# Substituting residues in a minibinder against a Halorubrum output domain

The starting design was a 65-residue minibinder that met its target, a halobacterial output domain-containing protein from Halorubrum, mainly through its first and fifth strands.

Target sequence: MTDVDRVAVESSAERGREHRDTYDWTATSPSAGVVETVATATGRDPLALPQLYDSVETDALDSLVRASGCGLSVTFGFAGCEVTAESDGTVSVRPLGADDDAEP

Starting design: SPYDYPWVTITKKDKEGNEVTATPVFPKEEPDAEYIVALVDEKGKVIARFRVKKEGNRLKIEEIQ

Modelled complex:
Amino acid sequence: MTDVDRVAVESSAERGREHRDTYDWTATSPSAGVVETVATATGRDPLALPQLYDSVETDALDSLVRASGCGLSVTFGFAGCEVTAESDGTVSVRPLGADDDAEP
Amino acid sequence: SPYDYPWVTITKKDKEGNEVTATPVFPKEEPDAEYIVALVDEKGKVIARFRVKKEGNRLKIEEIQ
Repeated sequence: MTDVDRVAVESSAERGREHRDTYDWTATSPSAGVVETVATATGRDPLALPQLYDSVETDALDSLVRASGCGLSVTFGFAGCEVTAESDGTVSVRPLGADDDAEP
Repeated sequence: SPYDYPWVTITKKDKEGNEVTATPVFPKEEPDAEYIVALVDEKGKVIARFRVKKEGNRLKIEEIQ
């Protein structure tokens, strides 16, 4: 009982966690980091994702995240996910549709 | 999701390391909407300003002076 319960809990927790990657914004654009992290988080080919430009203006996003130095984060919806890009190089991805079986 | 419309959340740390957050939301019935968003610390000081513009179905976010 305990081994099965422990495994089931860990599997559920891992599936519900946000996915996070770290980039060097002098080497990788924030837009590219977003697409790459979402592709990894969803298991999808980057070429099969919706266009990021349809959710946010990508040159403006890149400039904003790169210019702040540190302490800035921007969160928006893309490809069915909540995506956060941070000036420190972090991109975090969490599914938006996880509440489809919410309480009655 | 609590937001049925395009949105963006902008967070910036002040010089004490406290986070200041704003979430402008754009109703779909308003084509081409624009907001000037000011992040204001607990003392009332503006620590950053942003222009957030809806361009069709996408948002454009720029930091301004």

On strand 1, the binder's Thr9, Thr11 and Lys13 made backbone hydrogen bonds with the target's Thr75, Ser73 and Gly71, while Trp7 lay against target Phe76 and Gly77. On strand 5, binder Leu59 paired its backbone with target Ser55 and Glu57, Arg58 stretched along the target from Tyr53 to Glu57, and Lys60 touched target Glu57 and Ala60. Binder Phe50 and Ile61 rested on the target's helical Leu64, with Phe50 also reaching Leu72.

Every structure and outcome here is a prediction, with no binding measurements behind it. Each trial made substitutions in the binder and was compared with the incumbent, the best design up to that point.

## Trial 1: glutamate 55 to tryptophan, arginine 58 to tyrosine

Changing glutamate 55 to tryptophan and arginine 58 to tyrosine gave a design that ranked worse. Glu55, on strand 4, had only grazed target Glu57, and tryptophan found no lasting partner. Tyr58 covered the target from Asp54 to Glu57 and hydrogen-bonded to the Glu57 backbone, but lost Tyr53. Removing a positive charge beside these acidic target residues may have hurt, although either substitution could be responsible.

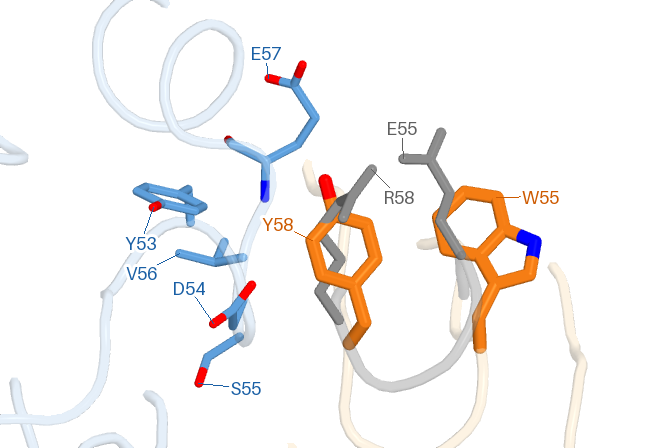
Arginine 58 to tyrosine and glutamate 55 to tryptophan near target Tyr53 to Glu57, with old side chains gray, new ones orange and target residues blue. Throughout, dashed lines are the polar contacts of just the one model drawn; the text counts only contacts that most of the models share.

## Trial 2: isoleucine 61 to leucine, glutamate 63 to proline

With isoleucine 61 changed to leucine and glutamate 63 to proline, computed binding went down sharply. Ile61 had rested on target Leu64, and Glu63 had brushed Leu64 and Ser68, but the variant could not be placed reliably. Proline lacks a backbone NH and leucine favors strands less than isoleucine does, so either might have unsettled strand 5.

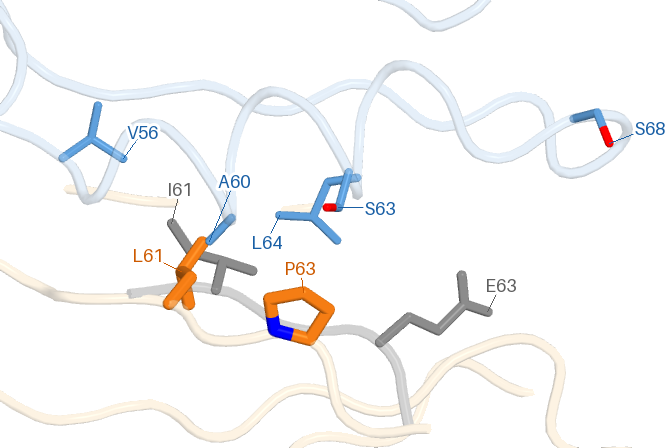
Isoleucine 61 to leucine and glutamate 63 to proline, with target Val56, Ala60, Ser63, Leu64 and Ser68.

## Trial 3: lysine 13 to leucine, tyrosine 35 to glutamate

Substituting lysine 13 to leucine and tyrosine 35 to glutamate left the ranking about level, so the starting design stayed. Leu13 kept both the backbone hydrogen bond and the packing with target Gly71, as suits a contact made largely by the main chain. Position 35, on strand 3, had no stable target contact with either residue.

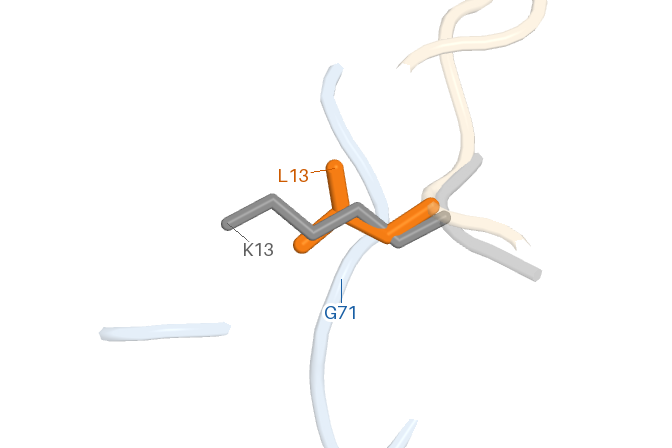
Lysine 13 to leucine beside target Gly71.

## Trial 4: asparagine 57 to threonine, isoleucine 61 to valine

Asparagine 57 to threonine with isoleucine 61 to valine made little difference to computed binding and was not kept. In the loop before strand 5, Asn57 had skimmed target Asp54 and Ser55. Thr57 hydrogen-bonded to the Asp54 backbone, as did the backbone of binder Arg58, yet the added bonds brought no net gain. Val61, smaller than isoleucine but also beta-branched, still sat on target Leu64.

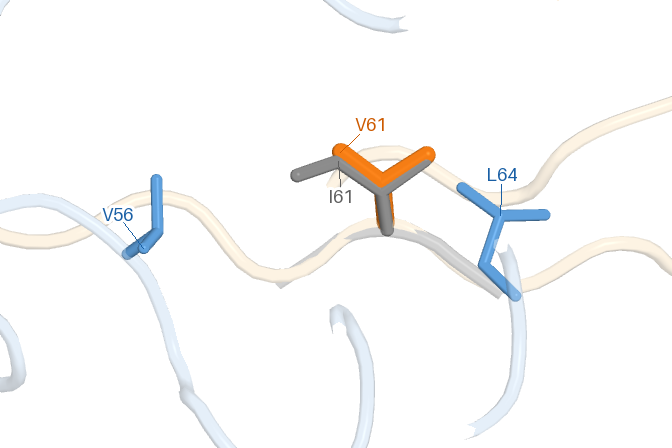
Isoleucine 61 to valine, with target Val56 and Leu64.

## Trial 5: arginine 58 to glutamate, isoleucine 61 to valine

Arginine 58 to glutamate, combined with isoleucine 61 to valine, ranked far worse. No dependable binding position emerged, so the new contacts could not be read. Because Val61 had been tolerated in trial 4, suspicion falls on Glu58, whose negative charge would be expected to repel the target's Asp54 and Glu57.

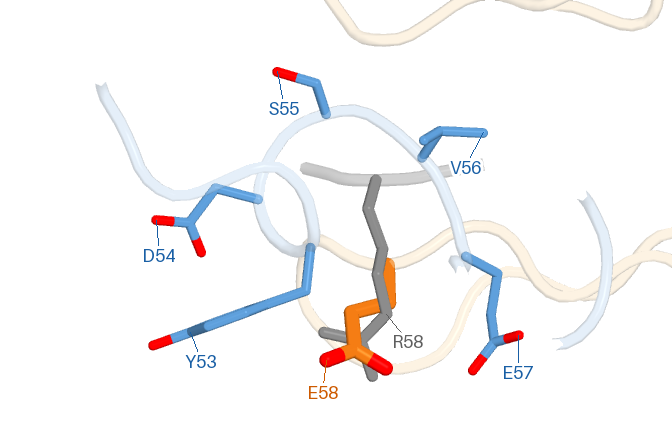
Arginine 58 to glutamate, with target Tyr53 to Glu57.

## Trial 6: proline 24 to alanine, glutamate 42 to alanine

Changing proline 24 to alanine and glutamate 42 to alanine made the binder more likely to bind, by the model, and this variant became the incumbent. Neither position, on strand 2 and in a loop respectively, held onto the target before or after, so their contacts do not explain the gain. Alanine might regularize strand 2, or losing a negative charge might suit an acidic target.

In this incumbent's model, binder Tyr3 lay on target Leu96 and hydrogen-bonded to Asp100, and Arg58 hydrogen-bonded to the target's Tyr53 backbone.

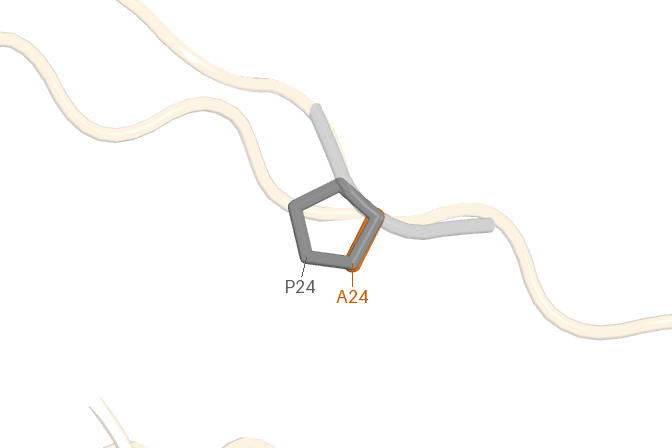
Proline 24 to alanine, with no target residue close enough to draw.

## Trial 7: isoleucine 10 to tyrosine, glutamate 62 to aspartate

The modelled interface deteriorated greatly with isoleucine 10 changed to tyrosine and glutamate 62 to aspartate. Ile10 had lightly touched target Leu72 and Ser73, and tyrosine merely grazed Leu64, Ser73 and Val74. Position 62 traded a faint contact with target Ala60 for one with Leu64. Binder Ile61 gained target Leu61, while Lys13 stopped packing against Gly71. A bulky ring may have disturbed strand 1, but aspartate, a poor strand former, could equally have weakened strand 5.

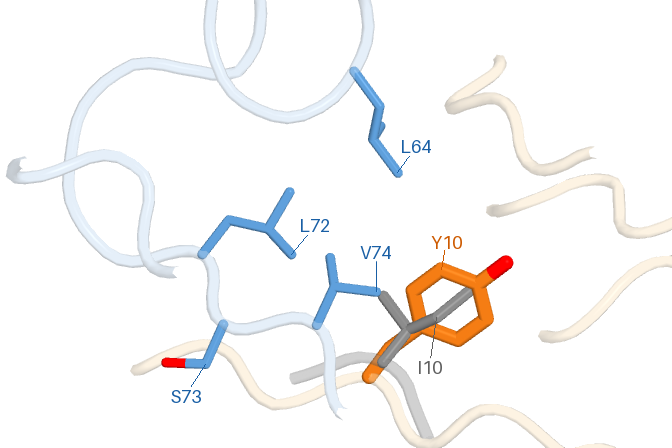
Isoleucine 10 to tyrosine, with target Leu64, Leu72, Ser73 and Val74.

## Trial 8: proline 2 to isoleucine, lysine 60 to valine

Computed binding fell when proline 2 went to isoleucine and lysine 60 to valine. Position 2, in the N-terminal loop, had no persistent partner in either form. Lys60 had reached target Glu57 and Ala60, whereas the shorter valine kept only Glu57. Lost reach and lost charge beside a glutamate are plausible causes, though this substitution was not tested alone.

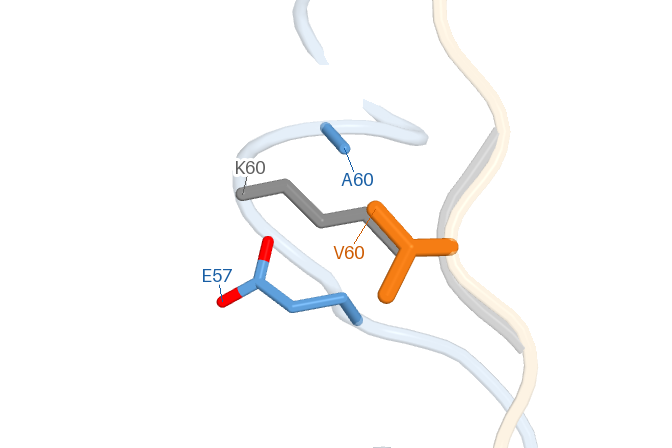
Lysine 60 to valine, with target Glu57 and Ala60.

## Trial 9: serine 1 to alanine, tyrosine 3 to asparagine

The variant carrying serine 1 to alanine and tyrosine 3 to asparagine ranked worse. Position 1 made no regular contact either way. Asn3 gave up both the packing on target Leu96 and the hydrogen bond to Asp100, perhaps because its small amide could not match the reach of tyrosine's ring and hydroxyl.

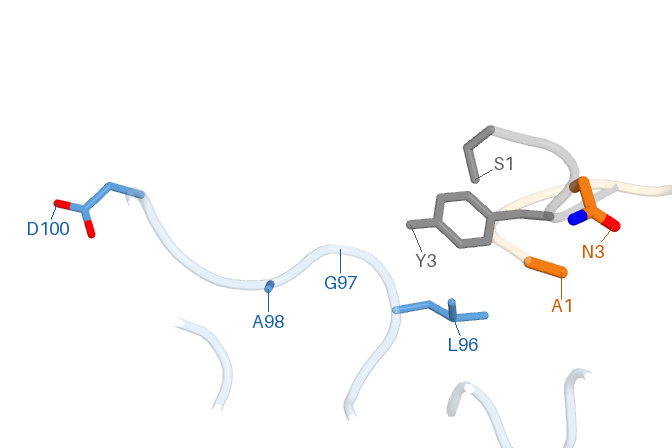
Tyrosine 3 to asparagine and serine 1 to alanine, with target Leu96, Gly97, Ala98 and Asp100.

## Trial 10: arginine 58 to methionine, leucine 59 to histidine

Arginine 58 to methionine together with leucine 59 to histidine left the design much less likely to bind, by the model. Met58 retained target Tyr53, Val56 and Glu57 but lost Ser55 and the hydrogen bond to Tyr53, which its side chain cannot donate. His59 preserved the backbone pairing, added a bond to the target's Ser55 backbone and touched Val56. Elsewhere, binder Tyr3, Phe50 and Lys60 let go of target Leu96, Leu72 and Ala60 respectively, suggesting a wider loosening.

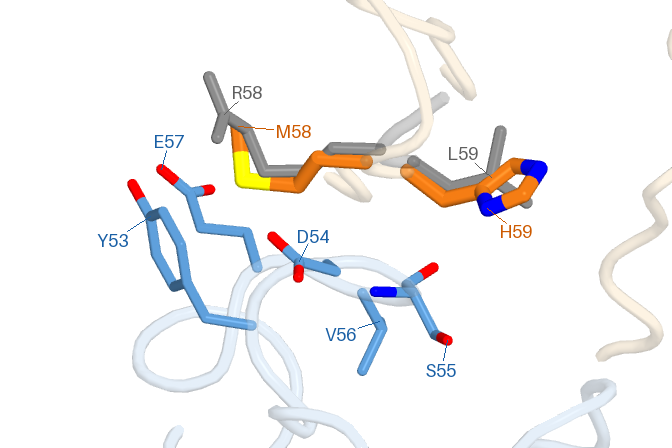
Arginine 58 to methionine and leucine 59 to histidine beside target Tyr53 to Glu57, with the old binder laid onto the new pose.

## Trial 11: lysine 13 to leucine, glutamate 63 to tryptophan

With lysine 13 changed to leucine and glutamate 63 to tryptophan, the ranking held roughly steady and the incumbent remained. Leu13 again preserved the contacts with target Gly71. Where Glu63 had only skimmed target Leu64, tryptophan spread over Leu64, Ala67 and Ser68, while binder Arg58 lost its hydrogen bond to Tyr53. Covering more of the helix brought no overall advantage.

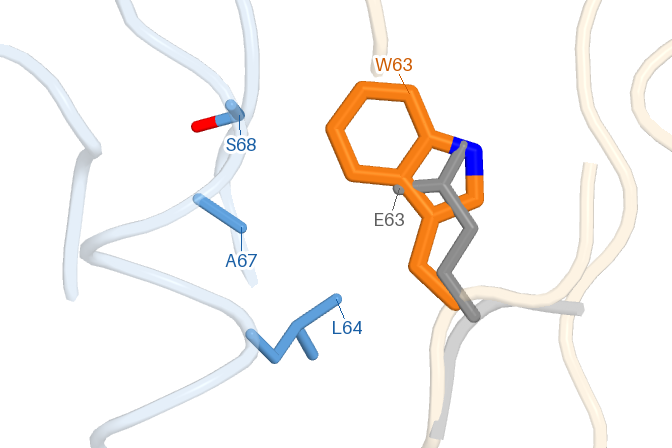
Glutamate 63 to tryptophan, with target Leu64, Ala67 and Ser68.

## Trial 12: valine 8 to proline, arginine 58 to lysine

Valine 8 to proline, paired with arginine 58 to lysine, drove computed binding far down. Lys58 kept the charge and the Tyr53 hydrogen bond, and lay along the target from Tyr53 to Glu57. Val8 had brushed target Val74 and Thr75, while proline brushed only Thr75.

The binder also shifted. Its Tyr5 met target Pro104 and its Pro6 met Gly77 and Glu82, but its Tyr3, Trp7 and Phe50 left target Leu96, Phe76 and Leu72. Proline distorting strand 1 is a reasonable explanation, though lysine cannot be cleared.

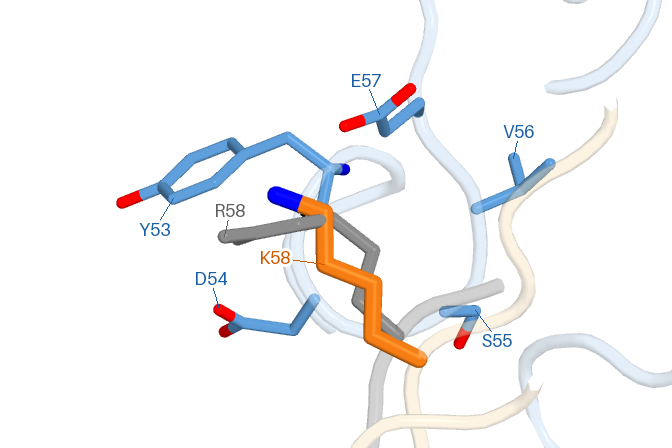
Arginine 58 to lysine, with target Tyr53 to Glu57.

## Trial 13: asparagine 57 to alanine, arginine 58 to phenylalanine

After asparagine 57 went to alanine and arginine 58 to phenylalanine, the modelled interface deteriorated markedly. Ala57 stayed peripheral, grazing target Tyr53 and Asp54. Phe58 touched Tyr53 and Glu57 but lost Ser55, Val56 and the hydrogen bond, and binder Lys60 slipped off target Ala60. A rigid, nonpolar ring seems a poor match for this polar stretch, although Ala57 may also have altered the loop.

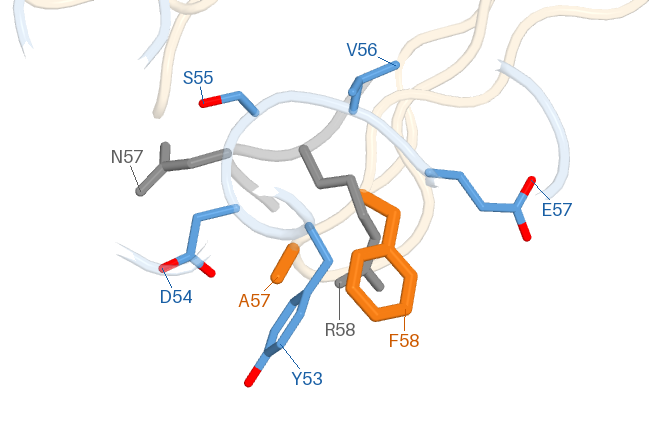
Arginine 58 to phenylalanine and asparagine 57 to alanine, with target Tyr53 to Glu57.

## Trial 14: tyrosine 3 to arginine, arginine 58 to leucine

Tyrosine 3 to arginine with arginine 58 to leucine ranked far below the incumbent. Arg3 held neither target Leu96 nor Asp100, despite a charge complementary to the aspartate. Leu58, short and uncharged, reached only target Val56 and Glu57. Binder Leu59 picked up Val56, while Lys60 lost Ala60. Both substitutions removed contacts, so both may have contributed.

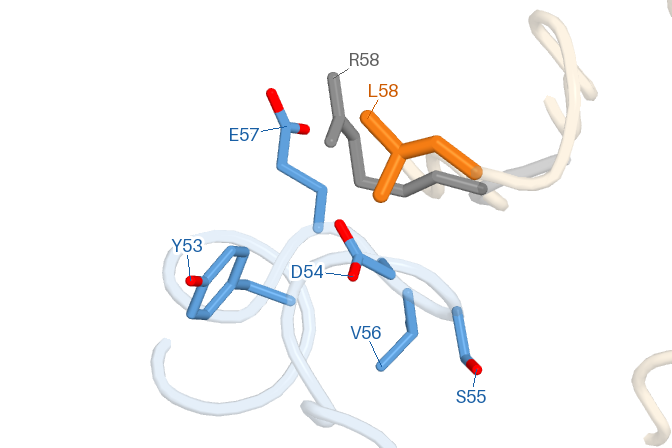
Arginine 58 to leucine, with target Tyr53 to Glu57.

## Trial 15: isoleucine 10 to asparagine, leucine 59 to tyrosine

Changing isoleucine 10 to asparagine and leucine 59 to tyrosine made binding far less likely, by the model. The complex was too uncertain to assign contacts. Ile10 had scarcely touched target Leu72 and Ser73, and Leu59 had bonded through its backbone, so these aliphatic side chains may serve mainly to support the binder's pairing strands.

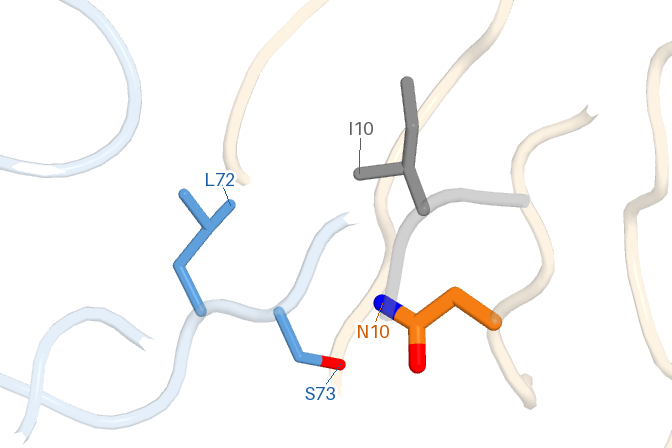
Isoleucine 10 to asparagine beside target Leu72 and Ser73, with the variant laid onto the earlier design's pose.

## Trial 16: arginine 58 to methionine, isoleucine 61 to tyrosine

Computed binding dropped steeply with arginine 58 changed to methionine and isoleucine 61 to tyrosine. No credible arrangement on the target was found. Methionine again removed the charge beside target Asp54 and Glu57, and tyrosine may have been too large for Ile61's place against Leu64. Their separate effects remain unknown.

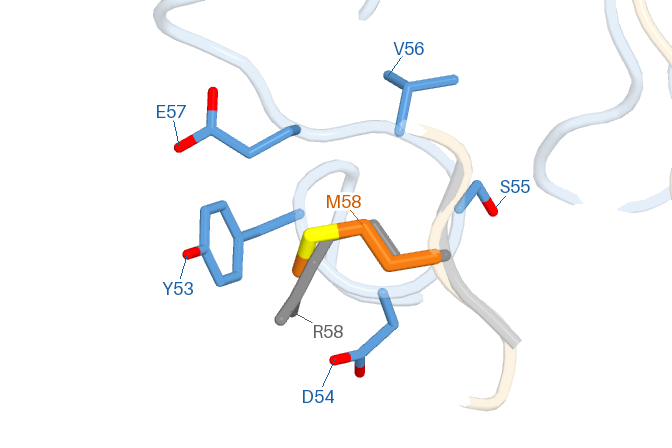
Arginine 58 to methionine beside target Tyr53 to Glu57, with the variant laid onto the earlier design's pose.

## Trial 17: proline 6 to valine, alanine 38 to glutamate

Proline 6 to valine with alanine 38 to glutamate ranked better and replaced the incumbent. Neither position, on strands 1 and 3, had a lasting target contact before or after, and binder Tyr3 even lost its packing on target Leu96. The contacts therefore leave the gain unexplained. Valine might favor a more regular strand 1, but the substitutions were not separated.

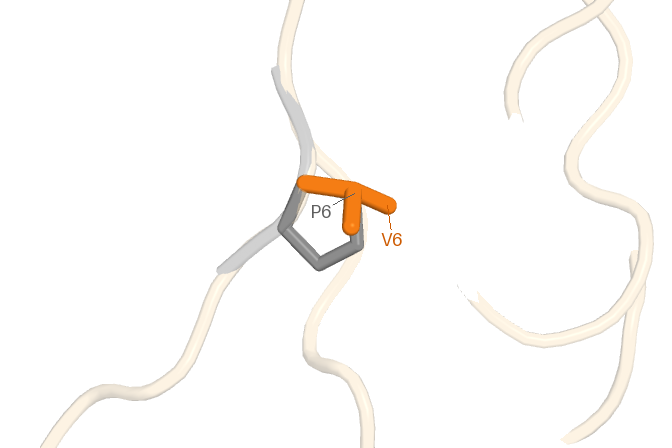
Proline 6 to valine, with no target residue close enough to draw.

## The resulting design

The best design came from trial 17 and carried proline 6 to valine, proline 24 to alanine, alanine 38 to glutamate and glutamate 42 to alanine. It ranked far better than the start, with a confidently predicted interface, although none of these residues steadily touched the target.

Final design: SPYDYVWVTITKKDKEGNEVTATAVFPKEEPDAEYIVELVDAKGKVIARFRVKKEGNRLKIEEIQ

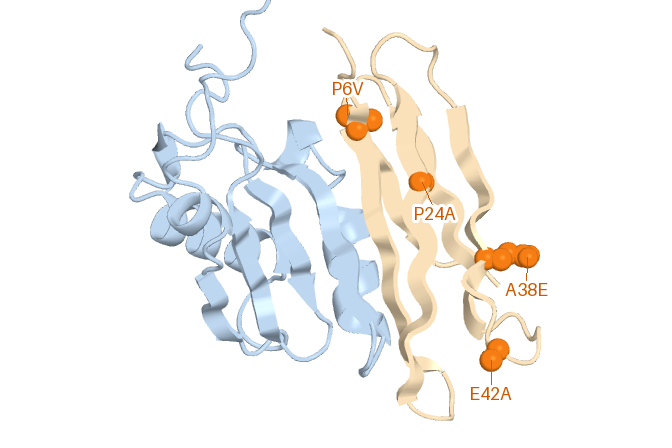
The whole final complex, with the target pale blue, the binder pale orange and side chains that differ from the start as orange spheres.

## What this target wants from a binder

The predictions favor backbone pairing on both sides of the site: binder positions 9, 11 and 13 with target Thr75, Ser73 and Gly71, and position 59 with Ser55 and Glu57. Position 13 accepted lysine or leucine. Around this framework, the best model placed aromatic Trp7 on target Thr75 and Phe76, Lys12 on Leu72, and aromatic Phe50 on Leu64 and Leu72, though none of these three was varied.

Long, positive side chains appear to suit the target's acidic stretch, with arginine at binder position 58 and lysine at 60. Every variant lacking Arg58 ranked lower, although each carried another substitution. Position 61 appears to prefer isoleucine or valine against target Leu64, and positions 10 and 59 are best left aliphatic. Tyr3 is less certain, since variants replacing it ranked lower but the best design did without its Leu96 contact.

The modelled results argue against new prolines in the pairing strands, negative or nonpolar residues at 58, and bulky rings at 10, 59 or 61. Added contacts alone did not raise the ranking. Both gains came from pairs that preserved the central interface and included replacing a strand proline outside it.